# Editing a minibinder against (5-formylfuran-3-yl)methyl phosphate synthase

A leucine on a C-terminal helix, flanked by alanines and arginines, marks the site studied on this Pseudomonadota enzyme, (5-formylfuran-3-yl)methyl phosphate synthase. All structures and binding effects here come from computation, not measurement.

Target sequence: MIDNLKGRRPAFLASVTSAAEASLVLAGGAGVIDCKDPSAGALGALPEAVVREIVEAVSGRLPVSATVGDLPPQPSALVEAVEHMAATGVEIVKVGFFGDDDARPAISALGKAKLGRARLVAVLMADQAPDFDLIPHFAANGFAGVMLDTANKAAGRLPTVLPASELSKFVLLARKSGLMSGLAGSLRLEDIAPLASLGSDVLGFRGALCETGRSSKLDPARVAAVRLEINRVQTIETAREKSVA

Starting design, 94 residues: SEERYRRRALRTISEYVSSEDTRVSKRGLLALGKAYFGALVGGLEEAIEALREAIAILDELAAAGEATESDRRARQILQELLDSYIELRAERDQ

Modelled complex:
Amino acid sequence: MIDNLKGRRPAFLASVTSAAEASLVLAGGAGVIDCKDPSAGALGALPEAVVREIVEAVSGRLPVSATVGDLPPQPSALVEAVEHMAATGVEIVKVGFFGDDDARPAISALGKAKLGRARLVAVLMADQAPDFDLIPHFAANGFAGVMLDTANKAAGRLPTVLPASELSKFVLLARKSGLMSGLAGSLRLEDIAPLASLGSDVLGFRGALCETGRSSKLDPARVAAVRLEINRVQTIETAREKSVA
Amino acid sequence: SEERYRRRALRTISEYVSSEDTRVSKRGLLALGKAYFGALVGGLEEAIEALREAIAILDELAAAGEATESDRRARQILQELLDSYIELRAERDQ
């Protein structure tokens, strides 16, 4: 994702379930297209055939990422899942780290995975006491980035789960490690400006783009509203960066 | 041509939302998003319909006493875009 970002932060990441949805958000101004099944968990995996259809539909115009599911922290299972998803042709494979288990063996194994051109992005769960000490370990094992998301979608949005000071620490630690930082977790339109001010590279959306909830159809007007607000905050952040330089 | 009108509509809406003093309401931003998407992906008829729907949302806000000054200006901007699209259609259709 860092290699494909055009320098204006934050990038608009849109989670989609089909090639038709991918075409809609591409036309609507997304900066990253994310393959994720909202009915199959927090980071639900789409079938590989569907991911290939999305990759073909996007045809290199935007970075495509895909999640591998809400998997247990077993090194061999995670390596197998990321290698299969990388074979679909996505640029980014997103791997969730759930619960309290020691993630370091899995991170080391993932660093040896055969991913071709694909890069790994780690996802920590904001509502599961995420261990930010893992961030340097992701970097040491060749991950391209780290994101926060929520495991339990029913209870809260990212800003209600973690305070702004913790979100700011996350973004700073990712940057110090040379990693792309992303923020997601039931984000709403009104969360864009406060979260953009923290300096994350990516903001991720699904439910805010949908008619009635994360499992419903995309609403083109909502996609465009998010795009318009993202463009507005990108303008503000670019101006802030230039006034410092 | 339709492409020139499309580019103007997209630029006008995006620049308005990005201006430093603009603070449209949440529903106002959704209305602008509707107009924006219609211009972005639609032909002439789709753009006109999207503009009418967006203006209707802004009119509902005004009638409810909930429109901000930025919402009222958004409505004015969308009306001007709609008027120019209607003129384009009339030229095409006779």

That leucine, target L228, initially meets binder I13 and V17 from helix 1, and L29 and Y36 from helix 2. Each step edits the template, the best design so far. Edited residues always belong to the binder.

## The far end of helix 2 and the periphery

Step 1 installs F37L, and the binder is predicted to be far inferior. F37 rests against target L24, G28, P220 and A224, whereas the variant has no reliable docking position. Leucine is also hydrophobic, so the ring's size or flatness probably matters.

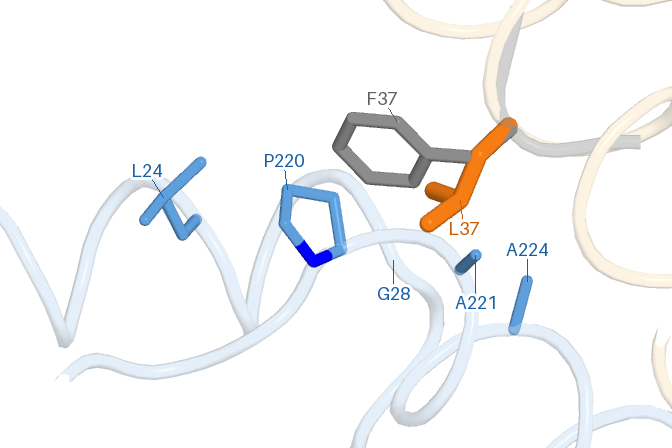
F37L beside target L24, G28, P220 and A224, with the old side chain gray, the new one orange and target residues blue. Dashes in these pictures mark polar contacts in a single prediction; only those that persist from model to model count as bonds in the text.

Step 2 enters Y5H, with a strongly favorable predicted effect. Neither residue at this helix 1 position maintains contact with the target, so the contacts offer no explanation. Y5H joins the template.

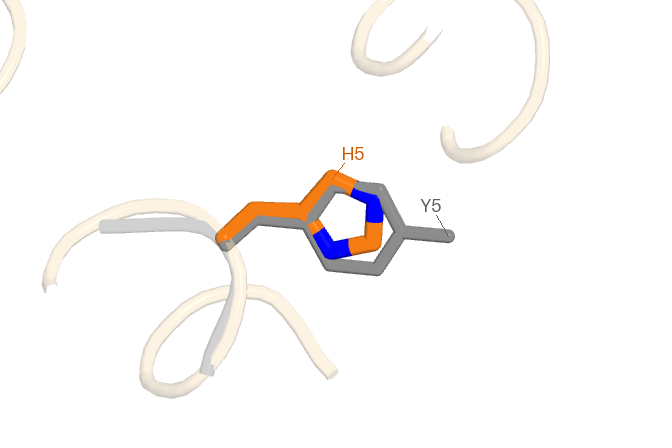
Y5H, with no target residue close enough to draw.

In step 3, R27E with F37Q appears to leave predicted affinity lower. Position 27 stays off the interface. Q37 keeps target P220 and reaches A221 but gives up L24, G28 and A224, plausibly because an amide suits that nonpolar patch poorly. Binder S18 also loses its hydrogen bond to target N231, and L29 its contact with target A225.

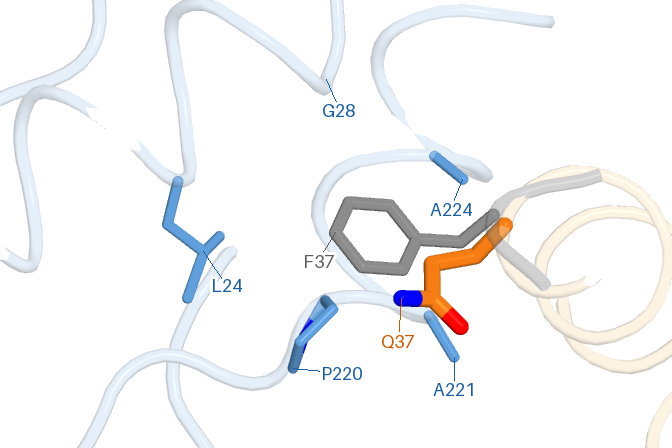
F37Q beside target L24, G28, P220, A221 and A224.

Step 4 pairs S14T with L40F; modelled binding is diminished. On helix 1, T14 merely touches target N231, where serine made a hydrogen bond. On helix 2, F40 meets target A27 instead of G28. Binder F37 also leaves target A224, and binder R23 approaches the like-charged target R232. Either larger side chain could be responsible.

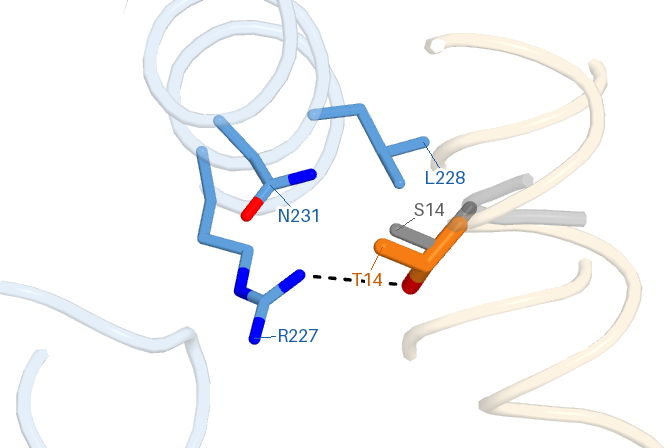
S14T beside target R227, L228 and N231.

Once F37Q and V41A are in the sequence, in step 5, predicted affinity is much lower. No dependable pose remains. V41 only grazes target A27, so the loss of the F37 ring is the likelier cause, though it is not isolated here.

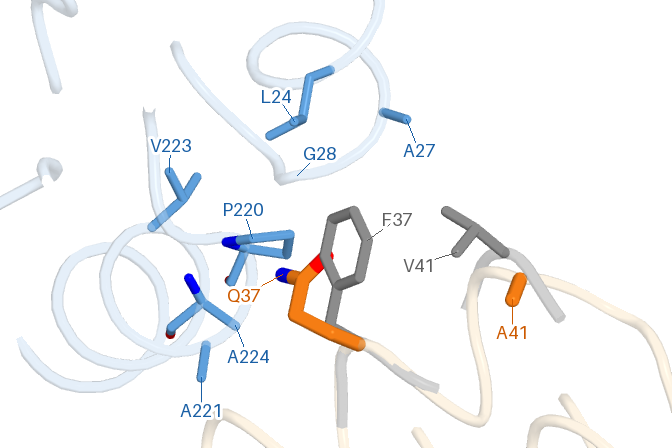
F37Q and V41A laid onto the earlier pose, near target L24, A27, G28 and P220.

In step 6, the expected effect of V41A with I48E is stronger binding. A41 drops the marginal contact with target A27, position 48 on helix 3 remains clear of the target, and binder F37 leaves target A224. These changes do not explain the gain, but both edits enter the template.

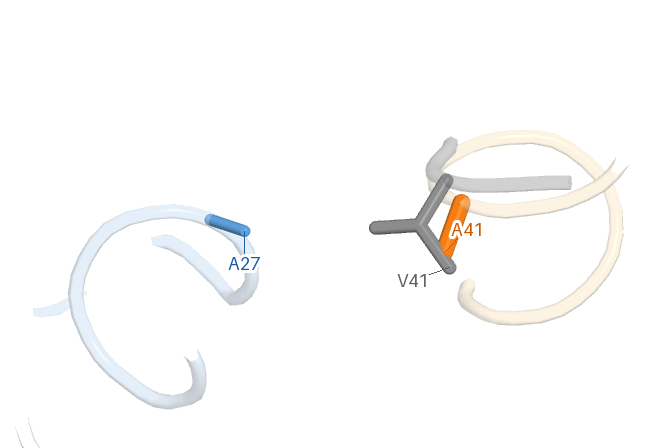
V41A beside target A27.

With R7E and L51F installed in step 7, the binder is predicted to be superior. Neither position, on helices 1 and 3 respectively, engages the target before or after. An effect on the binder's fold or overall charge is conceivable. Both edits are carried forward.

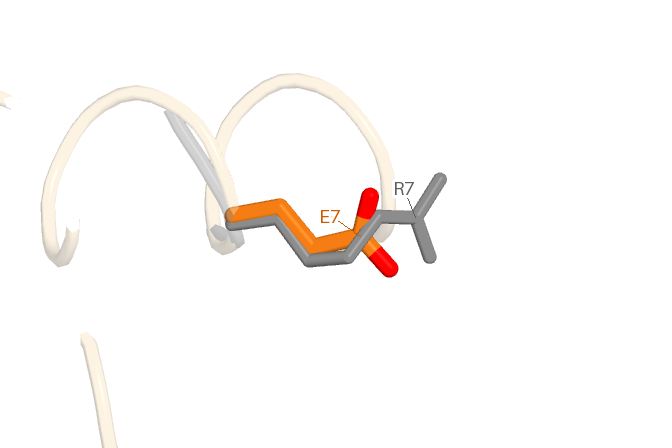
R7E, with no target residue close enough to draw.

## The start of helix 2 and the preceding loop

Step 8 enters K26F and L30E, with a strongly unfavorable predicted effect. F26 lies against target L189 and E190 but cannot replace lysine's salt bridge to E190. E30 retains target L189 and loses the contact leucine made with R222. Removing a positive charge and adding a negative one near a target glutamate may both be costly.

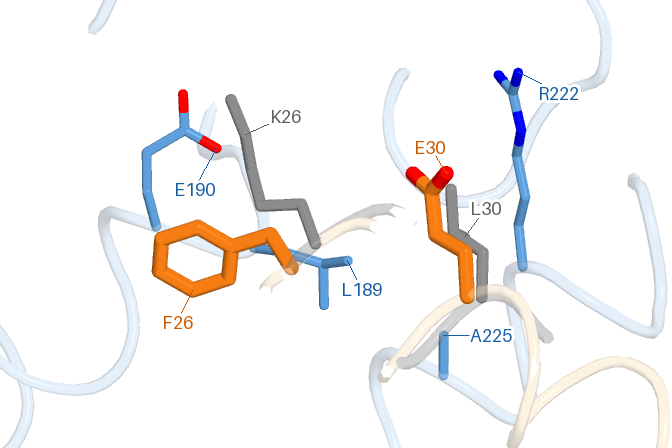
K26F and L30E beside target L189, E190, R222 and A225.

In step 9, R23K with K26L appears to leave predicted affinity much lower. In the loop, K23 avoids arginine's close approach to target R232, which should ease repulsion. L26, however, only touches target E190, and binder L30 loses target R222. The missing salt bridge, shared with step 8, is the likeliest cause.

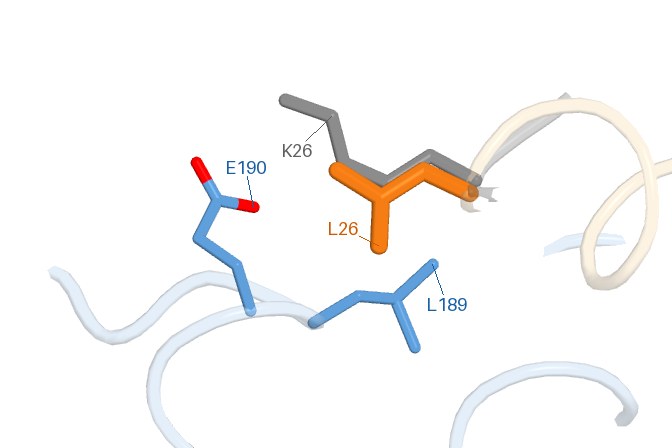
K26L beside target L189 and E190.

Step 10 pairs S18L with L29R; modelled binding is greatly diminished. In the template, S18 on helix 1 meets target R232, and L29 nestles among target L189, A225, L228 and E229. The variant docks unreliably. Burying arginine in this largely nonpolar hollow is probably costly, although L18 may contribute.

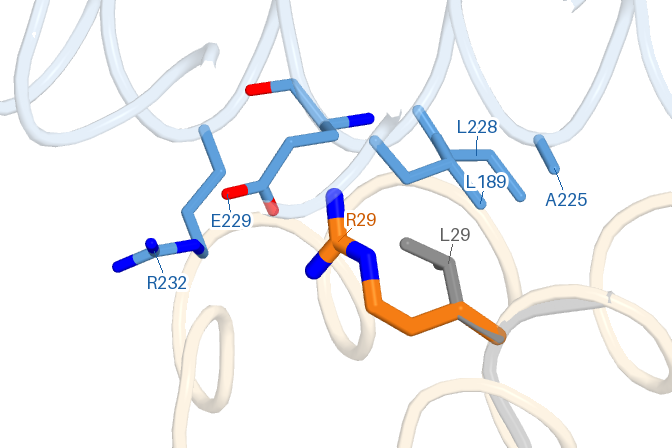
L29R laid onto the earlier pose, near target L189, A225, L228, E229 and R232.

Once E20D and E46M are in the sequence, in step 11, predicted affinity is lower. Neither the loop position nor the helix 3 position holds a target contact in either design. Binder L30 loses target L189, but the link to these edits is unclear.

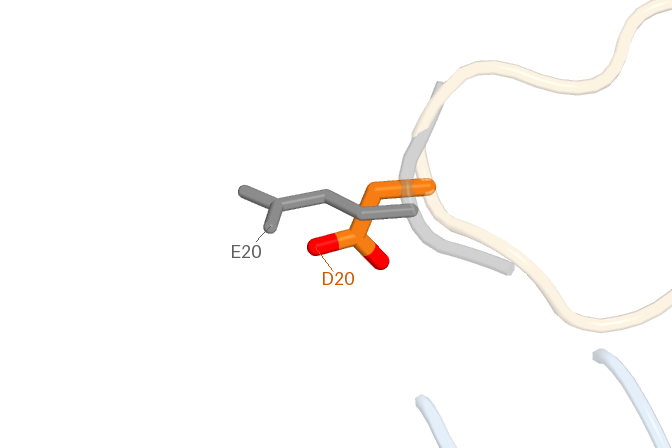
E20D, with no target residue close enough to draw.

In step 12, the expected effect of K26R with L30P is much weaker binding. With no trustworthy pose, neither the salt bridge to target E190 nor the position 30 contacts with target L189 and R222 can be confirmed. Proline lacks a backbone amide hydrogen and may distort helix 2, though arginine's share is unknown.

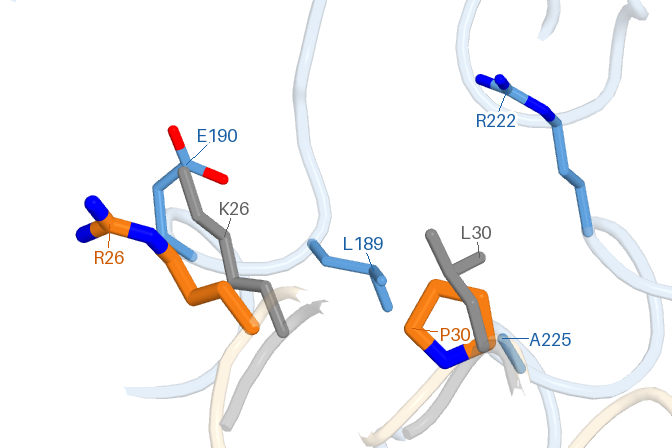
K26R and L30P beside target L189, E190, R222 and A225.

## The face around target L228

With I13W installed in step 13, the binder is predicted to be far inferior. I13 sits against target L228, and the variant finds no convincing placement. Tryptophan is probably too bulky for this space between helices.

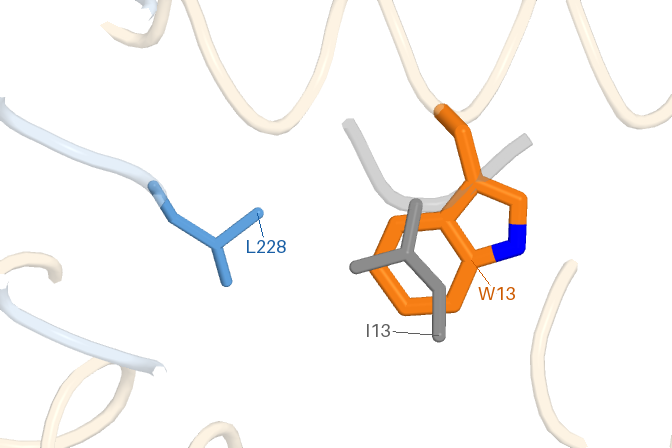
I13W laid onto the earlier pose, beside target L228.

Step 14 enters K34Q and Y36S, with a strongly unfavorable predicted effect. K34 only brushes target A221, whereas Y36 covers target A224, R227 and L228 and hydrogen-bonds to R227. The variant's pose is uncertain. Serine seems too short to take over either of tyrosine's roles.

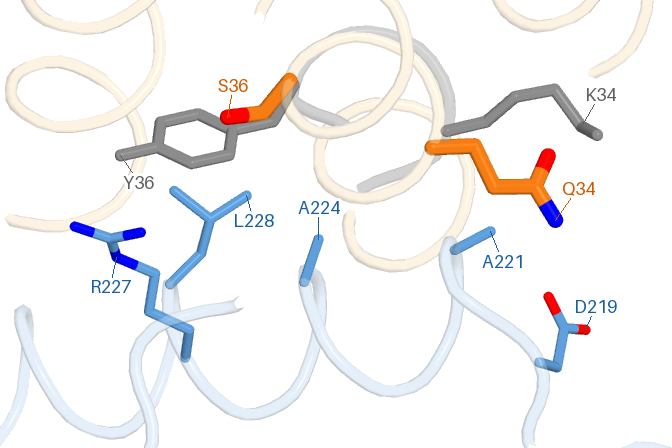
K34Q and Y36S laid onto the earlier pose, near target A221, A224, R227 and L228.

In step 15, Y36H with G42E appears to leave predicted affinity much lower. H36 keeps target L228 but loses A224 and R227, including the hydrogen bond, suggesting that a smaller ring lacks the reach. Position 42 stays clear of the target, though replacing a loop glycine could strain the backbone.

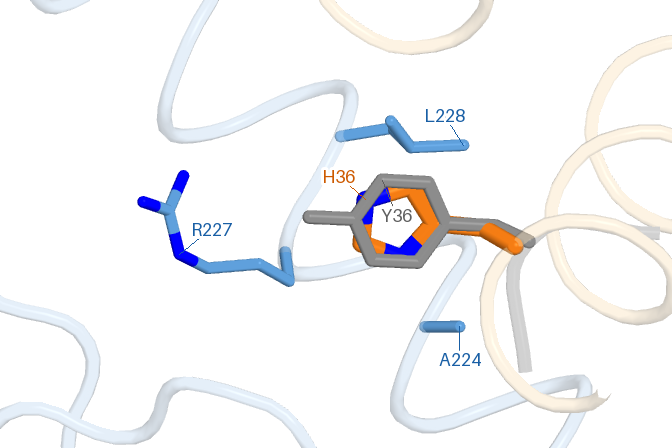
Y36H beside target A224, R227 and L228.

Step 16 pairs K26R with L32V; modelled binding is greatly diminished. The template's K26 pairs with target E190 and its L32 skims target L228, but the variant cannot be placed reliably. K26R also features in step 12, so charge alone may not suffice. Alternatively, beta-branched valine may destabilize helix 2.

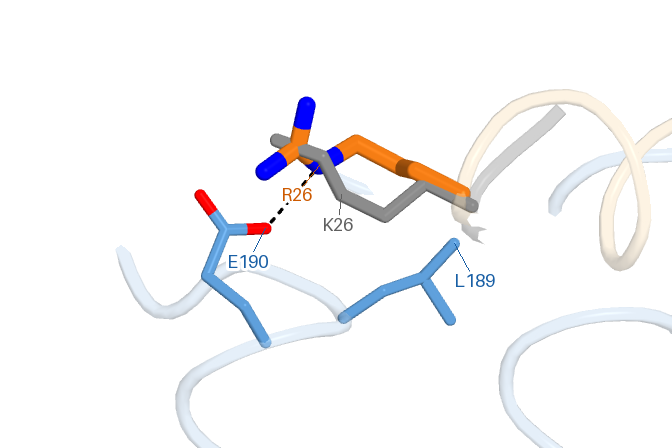
K26R beside target L189 and E190.

Once S14A is in the sequence, in step 17, predicted affinity is lower. In this template, serine only grazes target L228 and N231, as does alanine, while binder F37 regains target G28. The contacts do not explain the decline. Together with step 4, it hints at a preference for a small polar residue.

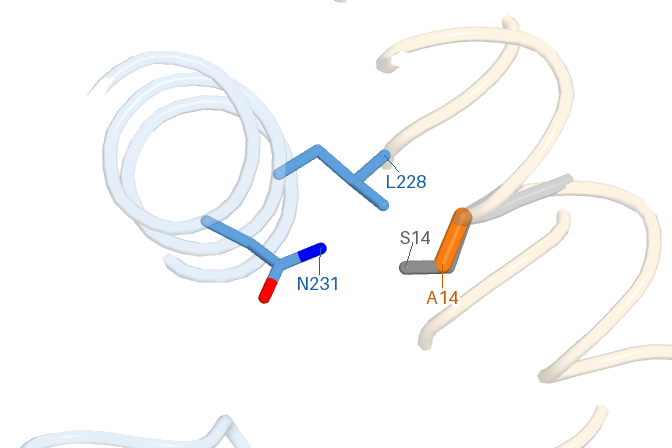
S14A beside target L228 and N231.

In step 18, the expected effect of L29M with G33A is much weaker binding. No credible pose emerges. G33 passes close to target A221, A224, A225 and L228, where even a methyl group might hold the helices apart. Methionine may also fit the hollow by target L189 and L228 less well than leucine.

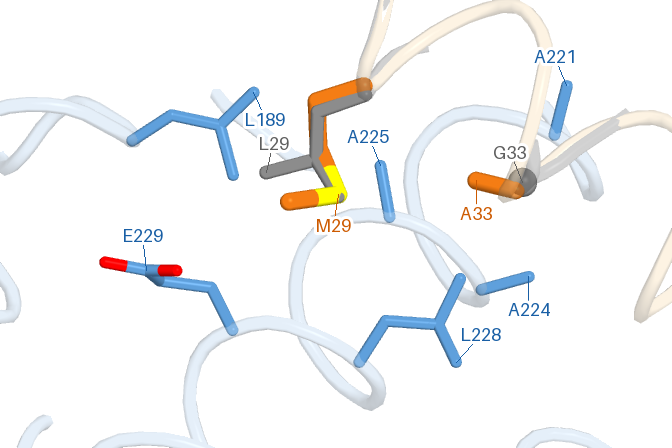
L29M and G33A laid onto the earlier pose, near target L189, A221, A224, A225 and L228.

## What the target favors

The best design is the template from step 7, carrying Y5H, R7E, V41A, I48E and L51F. It is predicted to bind far better than the start, with a confidently modelled interface, although none of these edits makes a lasting target contact.

Final design: SEERHRERALRTISEYVSSEDTRVSKRGLLALGKAYFGALAGGLEEAEEAFREAIAILDELAAAGEATESDRRARQILQELLDSYIELRAERDQ

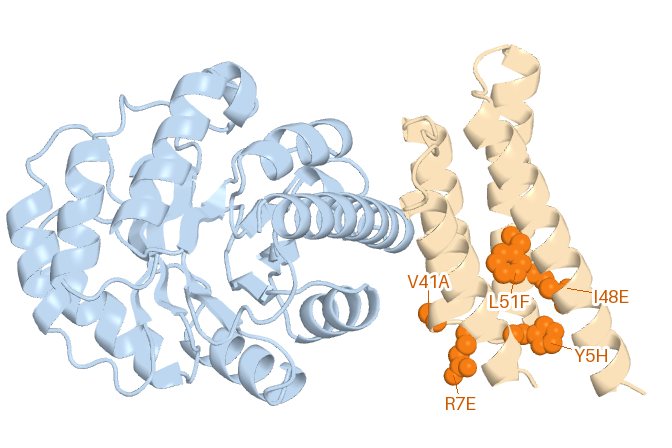
The final complex, with the target pale blue, the binder pale orange and side chains that differ from the start as orange spheres.

The predictions favor medium-sized aliphatic side chains at the binder's center: I13, V17 and L29 against target L228, and L30 against target L189 and R222. Around them, they favor lysine at 26 for target E190, tyrosine at 36 to cover and hydrogen-bond to target R227, and phenylalanine at 37 against target P220. Serine at 14 and probably glycine at 33 suit the close approach of the helices. The evidence for positions 26, 29, 30, 33 and 36 comes from paired edits, and V17 is untested.

The predictions argue against tryptophan at 13, loss of the salt bridge at 26, charge at 29 or 30, proline within helix 2, and smaller side chains at 36 or 37. They favor keeping this contact face intact and exploring the positions around it.